Substitutions in an antibody Fv designed against a DUF6950 protein

The starting design is an antibody Fv, with heavy (HC) and light (LC) variable domains, modelled against a DUF6950 domain-containing protein from Sphingomonadaceae. Every structure and binding outcome here is a computational prediction, not a laboratory measurement.

Target sequence: MNLLERVERTQKSIDEFFGQPFKWGEADCGILAGRHLENMGFETRLAEARRYSTELGAKRAMTALGCASMEDFIDAYGFQRIPPAMALPGDIVGFPGGSDERPWTGLGVMIDAGEHLIGFANGEVMRGPARVCTVAWRVA

Starting design: VH: QVQLVQSGAEVKKPGASVKVSCKASGYTFADYTIHWVRQAPGQGLEWMGYIFAKYELVKYNEKFKGKATMTSDTSASTAYMELSSLRSDDTAVYYCARGESEDRFSLGYWGQGTTVTVSS VL: DIVMTQSPSTLSASVGDRVTITCKASQSITDYLAWYQQKPGKAPKLLISDATTLQSGVPSRFSGSGSGTEFTLTISSLQPDDFATYFCQQYHDPPLTFGQGTKLEIK

The two are predicted to dock like this:
């Protein structure tokens, strides 16, 4: 997949999610990541996930998929982990999320020329700086 | 075998520009990043940015935006870095280096370096 | 920017000594750390990538360890050829950053 195609498919995810308010089971970082992977042409496990509408329900849905973490969810697709410095538009990225007491990895999508990401912050999908990323996966 | 050969030393006056070349061989040029790293006399190493020809992508260290311009010619397997509005503190050895692999920015292959001297 | 702090700045040792150089990152870089050797007038040479992976052609007396924020380069039995300056480098986040260097002087 060349850069132009990566950007075009990533734009579909931006168009779907940018500015969308957070809602468990409809617009959360797992849904954002899974829908983006569908836009990139990959079969997603979203259809396998049981429905949920709460944080506890989301944890149960992840456990039912055999995933202990958001990283496990992306790893299960078989994508190679890469340094965040190498992420391209369309790659999945992870950044600090949750609370100090219950930290978890938020998921987002690298956009622009790898300078920004989209992900959930302050209750909605927002554009953020790539420097917040702690992990990345090559989507290819 | 992977090899990076840089253009020769340059002596410039303040305000001038210089363009350093880095000719790559022994691999598919577009598939790997080429990084530029500078080293001032007696100093450490400072990353300036990279070019990834496959994706027509250039990333700069913010410190060098506006100072450095990185380009490439894939048909010639050559990367270029141009420094503009030279000052005496731009005096350094400038290295090109290739990433160890497509997935890592550890710098596995280095050019011999190009000394740029800026003197009034 | 991720600051990479090396210690010591200068190290004097004798042939046969075990030498340890430490590199600290200002935040976690997982294992995305490289070690380089640079001799006067030469380009750096990659010794170790991903904190622990020894590069082809590098003597087995060199080893790397660590993850997260603290990393160590060890030379198990110092040889005369090991006189050089050593740099660590992180490639977790841009800008890529190097440590200040450790000059290893052979007594």
């Amino acid at each position: 997949m060349n850069l132009l195609e990566r950007v075009e498919r990533t734009q579909k995810s931006i168009d779907e999610f940018f500015g969308q308010p957070f809602k468990w089971g409809e617009a959360d970082c797992g849904i954002l990541a899974g829908r983006h992977l569908e836009n990139m042409g990959f079969e997603t496990r979203l259809a396998e996930a049981r429905r949920y509408s709460t944080e506890l329900g989301a944890k149960r849905a992840m456990t039912a998929l055999g995933c202990a973490s958001m990283e496990d969810f992306i790893d299960a697709y078989g994508f190679q982990r890469i340094p965040p410095a190498m992420a391209l538009p369309g790659d999945i990225v992870g950044f600090p999320g949750g609370s100090d007491e219950r930290p978890w990895t938020g998921l987002g999508v690298m956009i622009d020329a790898g300078e920004h990401l989209i992900g959930f912050a302050n209750g909605e999908v927002m554009r953020g700086p790539a420097r917040v990323c702690t992990v990345a996966w090559r989507v290819a | 075998q992977v090899q990076l050969v840089q253009s020769g030393a340059e002596v410039k006056k303040p305000g001038a520009s210089v363009k350093v070349s880095c000719k790559a061989s022994g691999y598919t040029f577009a598939d790997y990043t080429i990084h530029w790293v500078r080293q001032a006399p007696g100093q450490g190493l400072e990353w300036m940015g990279y070019i990834f020809a496959k994706y027509e992508l250039v990333k700069y260290n913010e410190k060098f935006k506006g100072k450095a311009t990185m380009t490439s010619d894939t048909s010639a397997s050559t990367a270029y870095m141009e420094l503009s509005s030279l000052r005496s503190d731009d005096t350094a050895v400038y290295y090109c280096a290739r990433g160890e692999s497509e997935d890592r920015f550890s710098l596995g292959y280095w050019g011999q370096g190009t000394t740029v001297t800026v003197s009034s | 920017d991720i600051v990479m702090t090396q210690s010591p700045s200068t190290l004097s040792a004798s042939v046969g000594d075990r030498v340890t150089i430490t590199c600290k990152a200002s935040q976690s870089i997982t294992d995305y750390l490289a070690w380089y050797q640079q001799k006067p007038g030469k380009a750096p040479k990659l010794l170790i990538s991903d904190a622990t992976t020894l590069q082809s052609g590098v003597p087995s007396r060199f080893s790397g360890s660590g993850s997260g924020t603290e990393f160590t380069l060890t030379i198990s039995s110092l040889q005369p050829d090991d006189f050089a300056t050593y740099f660590c480098q992180q490639y977790h986040d841009p800008p890529l950053t190097f440590g200040q260097g450790t000059k290893l002087e052979i007594k």

Numbering runs sequentially along each chain, and binder residues are marked HC or LC. The Fv sits over the target stretch Ile82, Pro83, Pro84, Ala85 and Met86, where a loop enters a helix. HC Asp103 and Phe105 in CDR-H3 pack against this largely nonpolar surface, as do LC Tyr32, Tyr91 and Pro94. LC His92 lies against target Pro84 and Thr134. In CDR-H2, HC Tyr55 meets target Leu3 and Leu88, while HC Leu57 and Lys59 reach the target loop at Ala113 and Gly114. Each round modifies the running best, initially this design.

Round 1. HC Y55L is predicted to bind far worse than the start. The tyrosine ring rests on target Leu3 and Leu88, and with leucine the Fv cannot be placed reliably. Leucine suits those neighbors chemically, so the likely problem is its shorter reach or the loss of a flat ring.

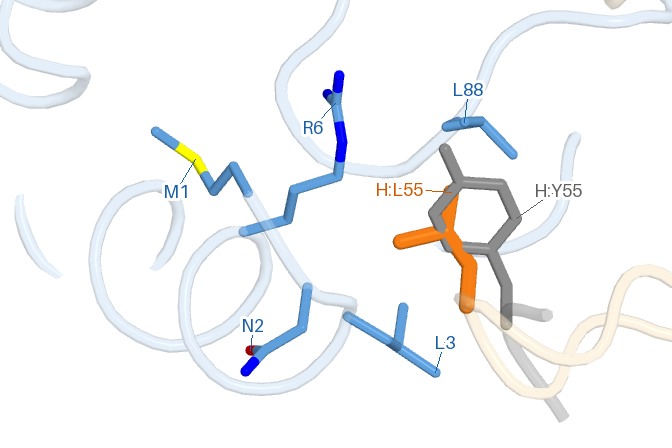
HC Y55L near target Leu3, Arg6 and Leu88, with the old side chain gray, the new one orange and target residues blue. Dashes in these pictures mark polar contacts in a single prediction; the text follows the consensus of the predictions, so the two can differ.

Round 2. HC L57I/R104V/F105L with LC Y32I is predicted to be severely damaging. Beforehand, HC Leu57 covers target Ala113, HC Arg104 grazes the central stretch, HC Phe105 meets target Ala85 and Met86, and LC Tyr32 meets target Ile82 and Pro83. No dependable binding arrangement remains, and the blame cannot be pinned on any one substitution.

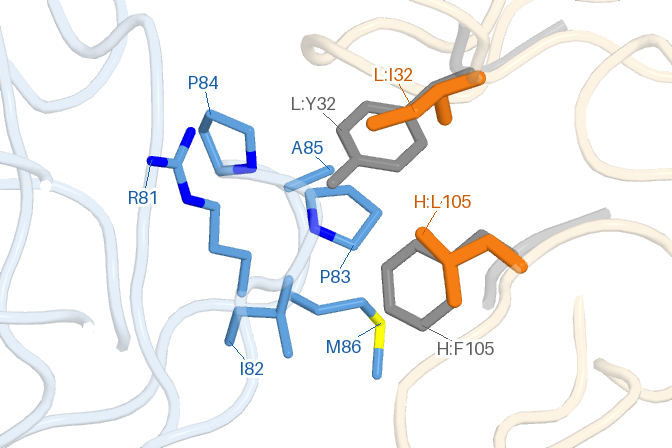
HC F105L and LC Y32I beside target Arg81 through Met86.

Round 3. LC H92N is predicted to bind much worse, so the start remains the running best. Besides packing against target Pro84 and Thr134, the histidine hydrogen bonds to the Thr134 backbone and pairs its own backbone with that of target Ala85. Asparagine can form hydrogen bonds too, yet the complex becomes uncertain, suggesting that the ring's shape matters.

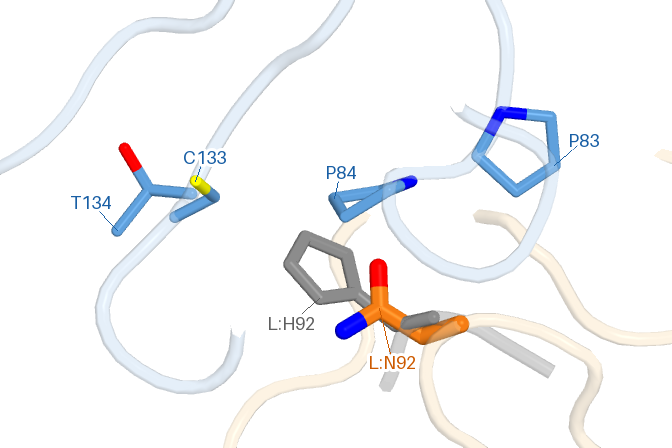
LC H92N with target Pro83, Pro84, Cys133 and Thr134.

Round 4. HC F105L, this time alone, is predicted to bind far better and becomes the running best. Leucine keeps the packing against target Ala85 and Met86, while HC Tyr50 and Lys59 gain hydrogen bonds to the Ala85 backbone. The smaller side chain plausibly lets its neighbors settle closer. The same substitution is part of round 2, which shows how a combination can hide a useful change.

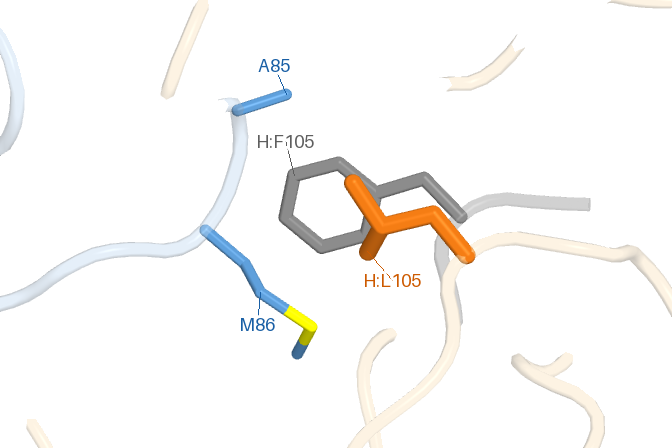
HC F105L next to target Ala85 and Met86.

Round 5. HC Y50L/Y55F is predicted to be highly damaging. Leucine cannot make the side-chain hydrogen bond that HC Tyr50 offers the target Ala85 backbone. Phenylalanine keeps the ring that HC Tyr55 lays against target Leu3, Arg6 and Leu88, but drops its hydroxyl. The variant has no trustworthy placement, and either loss could be responsible.

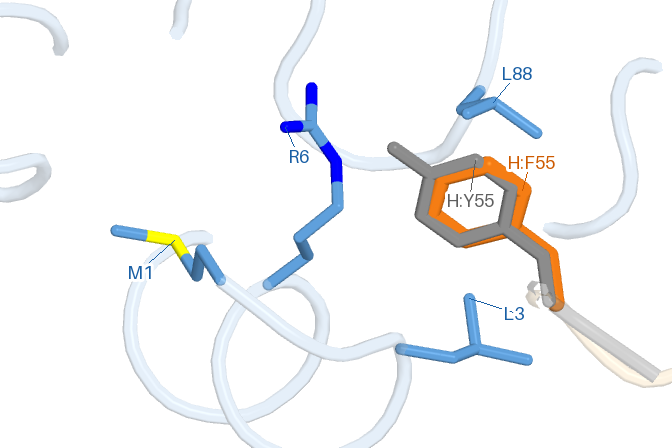
HC Y55F among target Met1, Leu3, Arg6 and Leu88.

Round 6. With LC Y91S/P94N, the design is predicted to bind better, and both substitutions carry forward. Serine gives up the tyrosine's packing on target Pro83 and only brushes the surface. Asparagine keeps the contact with target Ala85 and adds a hydrogen bond to its backbone, which proline cannot donate. That bond may drive the gain, though neither change is tested alone.

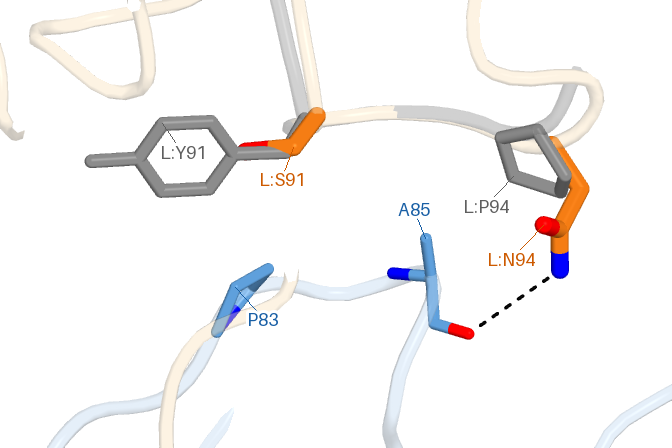
LC Y91S/P94N beside target Pro83 and Ala85.

Round 7. HC Y50F/R104Y with LC Y32V/N94D is predicted to bind far worse. In the running best, these residues hydrogen bond to the target backbone at Ala85, Arg81, Ile82 and Ala85, respectively. Phenylalanine, valine and aspartate all lack side-chain donors, which may be why no convincing complex emerges.

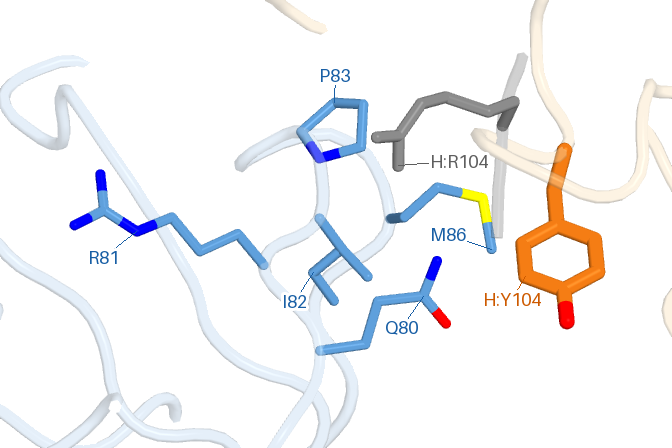
HC R104Y near target Gln80 through Pro83 and Met86.

Round 8. HC E56D/R104A with LC S91L/H92Y is predicted to bind worse. Alanine loses the arginine's bond to the target Arg81 backbone, and HC Tyr50 loses its bond to target Ala85. LC Tyr92 still holds target Pro84 and Ala85 but trades Thr134 for backbone bonds at Arg131 and Cys133. HC position 56 and LC position 91 make little or no contact before or after, so the lost interactions seem the likelier cause.

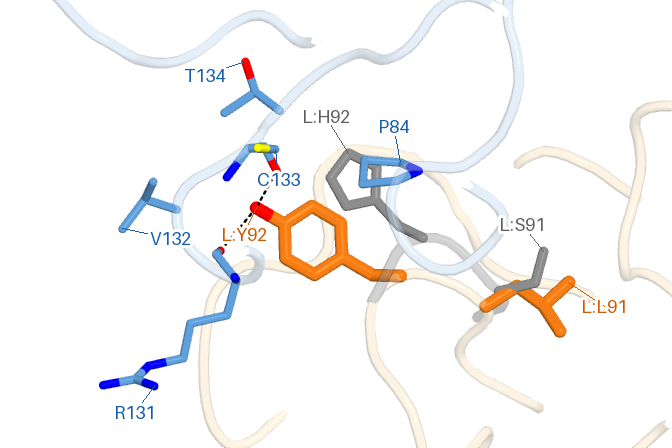
LC S91L/H92Y with target Pro84 and Arg131 through Thr134.

Round 9. HC Y50D is predicted to be very damaging. Aspartate makes no lasting contact where tyrosine bonds to target Ala85, and the Fv shifts. HC Phe52 leaves target Met86, while HC Arg104 and LC Tyr32 lose their backbone bonds at target Arg81 and Ile82. The tyrosine's reach appears to help position both chains.

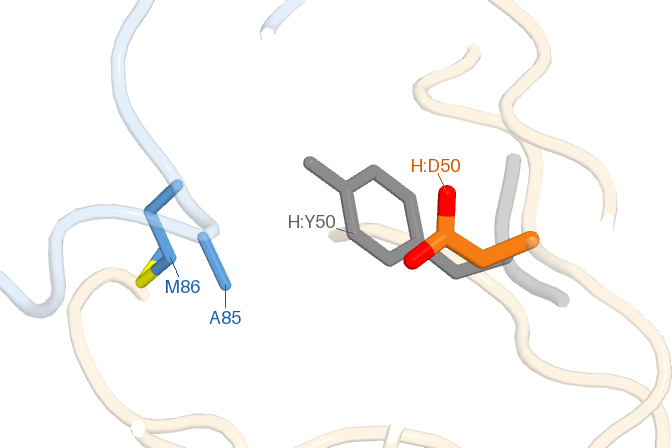
HC Y50D next to target Ala85 and Met86.

Round 10. The charge reversal HC D103K is predicted to bind worse. Lysine keeps the packing on target Gln80 and Ile82 and adds a hydrogen bond to Gln80, while HC Lys59 gains one to the target Ala87 backbone. These contacts do not explain the decline. One possibility is that nearby target Arg81 and Arg138 disfavor another positive charge.

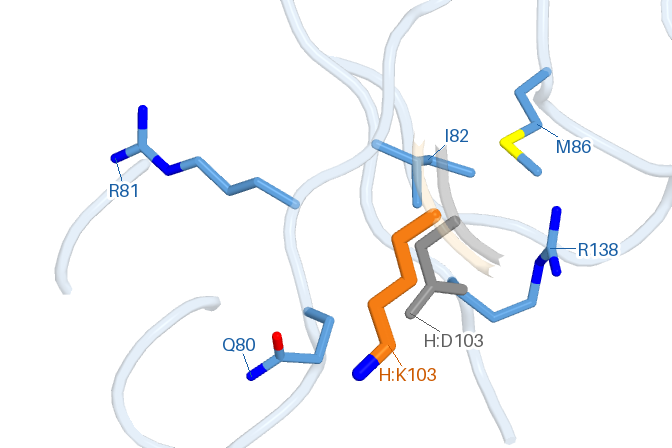
HC D103K among target Gln80, Arg81, Ile82 and Arg138.

Round 11. HC K59E, a reversal in the other direction, is predicted to bind much worse. Lysine hydrogen bonds to the backbone of target Ala113 and Gly114, and with glutamate the Fv finds no clear seat. Glutamate cannot donate to backbone carbonyls and is probably also repelled by target Glu115.

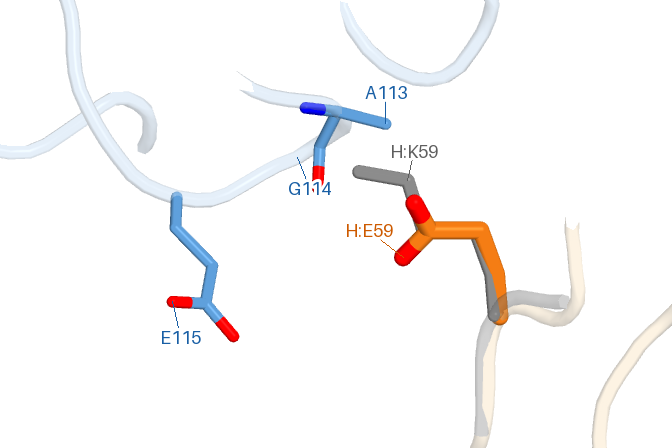
HC K59E beside target Ala113, Gly114 and Glu115.

Round 12. HC L105F restores the starting residue and is predicted to be strongly damaging. Phenylalanine contacts target Ala85 and Met86 but lacks leucine's contact with Pro83. Although HC Tyr55 gains packing on target Leu3, HC Tyr50 loses its bond to Ala85 and HC Phe52 comes off Met86. This mirrors round 4 and supports the idea that the ring is too bulky here.

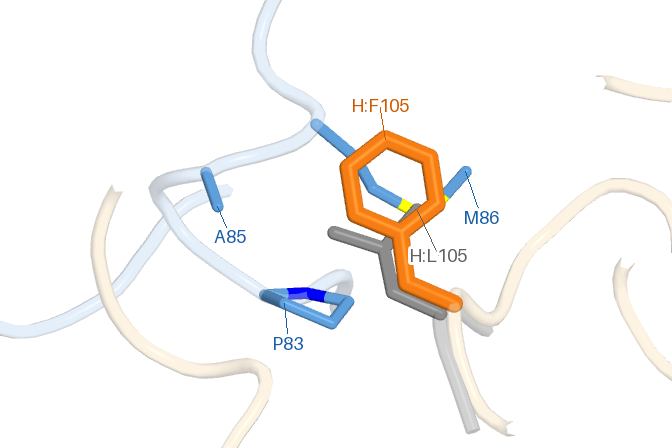
HC L105F with target Pro83, Ala85 and Met86.

Round 13. HC D103S with LC L96D is predicted to bind far worse. Serine hydrogen bonds to target Gln80 but no longer packs against Ile82, and LC Asp96 loses leucine's faint contact with target Ala85. These changes look small for such a drop. Removing an acid near target arginines, or adding one near a nonpolar surface, could contribute.

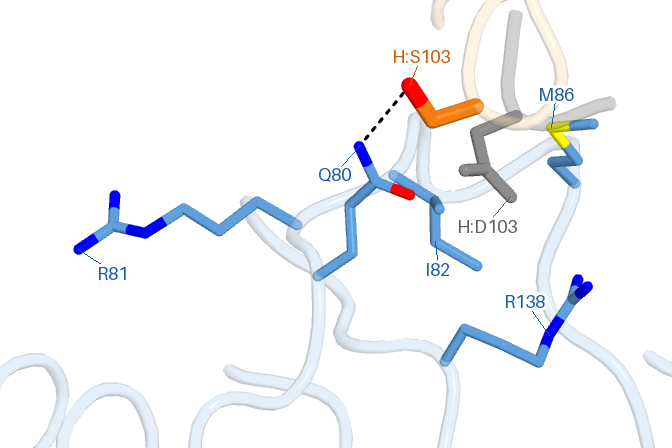
HC D103S near target Gln80, Arg81, Ile82 and Arg138.

Round 14. LC S91M is predicted to be damaging. Like serine, methionine only skims target Pro83 and Ala85, but neighboring LC His92 loses both its packing and its hydrogen bond at target Thr134. The long, flexible side chain may disturb CDR-L3 without adding a useful contact of its own.

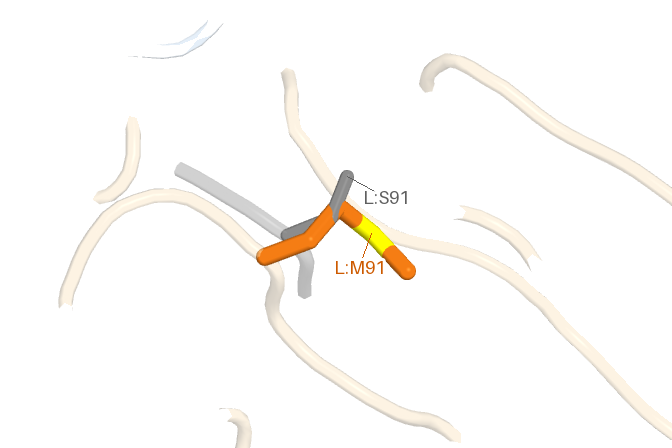
Close-up of LC S91M, with no target residue near enough to be drawn.

Round 15. HC R104L/L105F with LC D31N/H92Y is predicted to bind much worse, leaving the round 6 design as the running best. The variant has no reliable bound structure. It replaces the arginine bonded to target Arg81 and the histidine at target Pro84 and Thr134, whereas LC Asp31 has no stable contact to lose. Round 12 makes HC Phe105 a suspect, though the others may contribute.

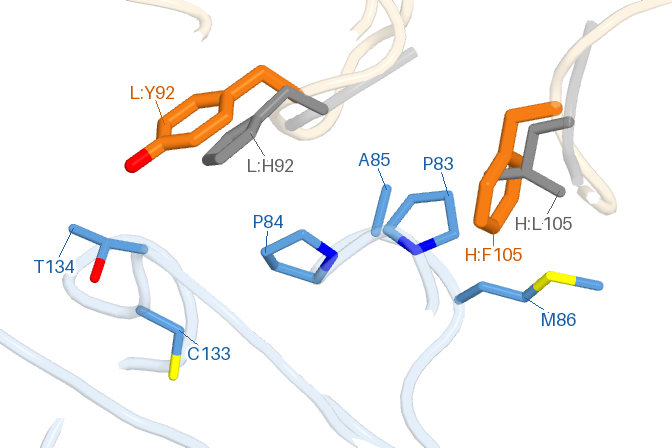
LC H92Y and HC L105F, laid onto the earlier design's pose, with target Pro83 through Met86, Cys133 and Thr134.

Round 16. HC L105P with LC T30V/D31K/S91Y is predicted to be advantageous and becomes the running best. Proline keeps only Met86 among leucine's target partners. LC Val30 packs against target Thr134, which threonine only grazes, LC Tyr91 regains target Pro83, and LC position 31 stays off the interface. HC Tyr50 swaps its bond to target Ala85 for packing on Met86, and HC Leu57 and Lys59 pick up target Leu3 and Glu115. HC Phe52 and Asp103 let go of target Met86 and Gln80. The new packing presumably outweighs the losses, but no single substitution can take the credit.

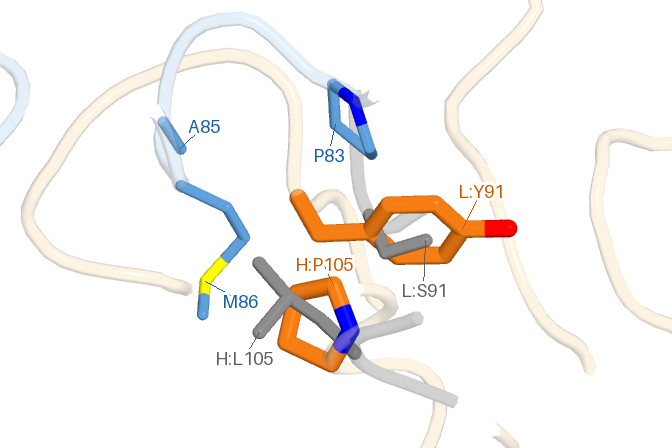
HC L105P and LC S91Y beside target Pro83, Ala85 and Met86.

The round 16 design is the best overall. It differs from the start by HC F105P and LC T30V/D31K/P94N, has a confidently modelled interface, and is predicted to bind far better than the start.

Final design: VH: QVQLVQSGAEVKKPGASVKVSCKASGYTFADYTIHWVRQAPGQGLEWMGYIFAKYELVKYNEKFKGKATMTSDTSASTAYMELSSLRSDDTAVYYCARGESEDRPSLGYWGQGTTVTVSS VL: DIVMTQSPSTLSASVGDRVTITCKASQSIVKYLAWYQQKPGKAPKLLISDATTLQSGVPSRFSGSGSGTEFTLTISSLQPDDFATYFCQQYHDNPLTFGQGTKLEIK

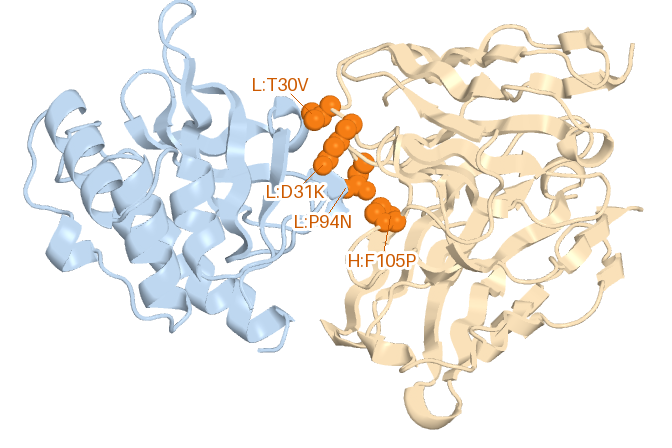
The whole final complex, with the target pale blue, the binder pale orange and side chains that differ from the start as orange spheres.

The predictions favor a binder that covers target Ile82 through Met86 with nonpolar surface while hydrogen bonding to exposed backbone, especially at Ala85. In the best design, LC Tyr32 and Tyr91 lay rings against the target prolines, LC His92 combines packing with backbone bonds, and LC Asn94 bonds to target Ala85 and Gly114. HC Tyr50 and a compact nonpolar residue at HC position 105 cover target Met86. Leucine is supported there on its own, proline only in combination.

Around that center, the predictions favor an aromatic HC Tyr55 against target Leu3, Arg6 and Leu88, along with complementary charges. In the final model, HC Lys59 forms a salt bridge with target Glu115, and HC Asp103 forms one with target Arg138. The clearest things they disfavor are phenylalanine at HC 105, acids at HC 50 or 59, lysine at HC 103, methionine at LC 91, and trading the rings at HC 55 and LC 92 for leucine and asparagine, respectively.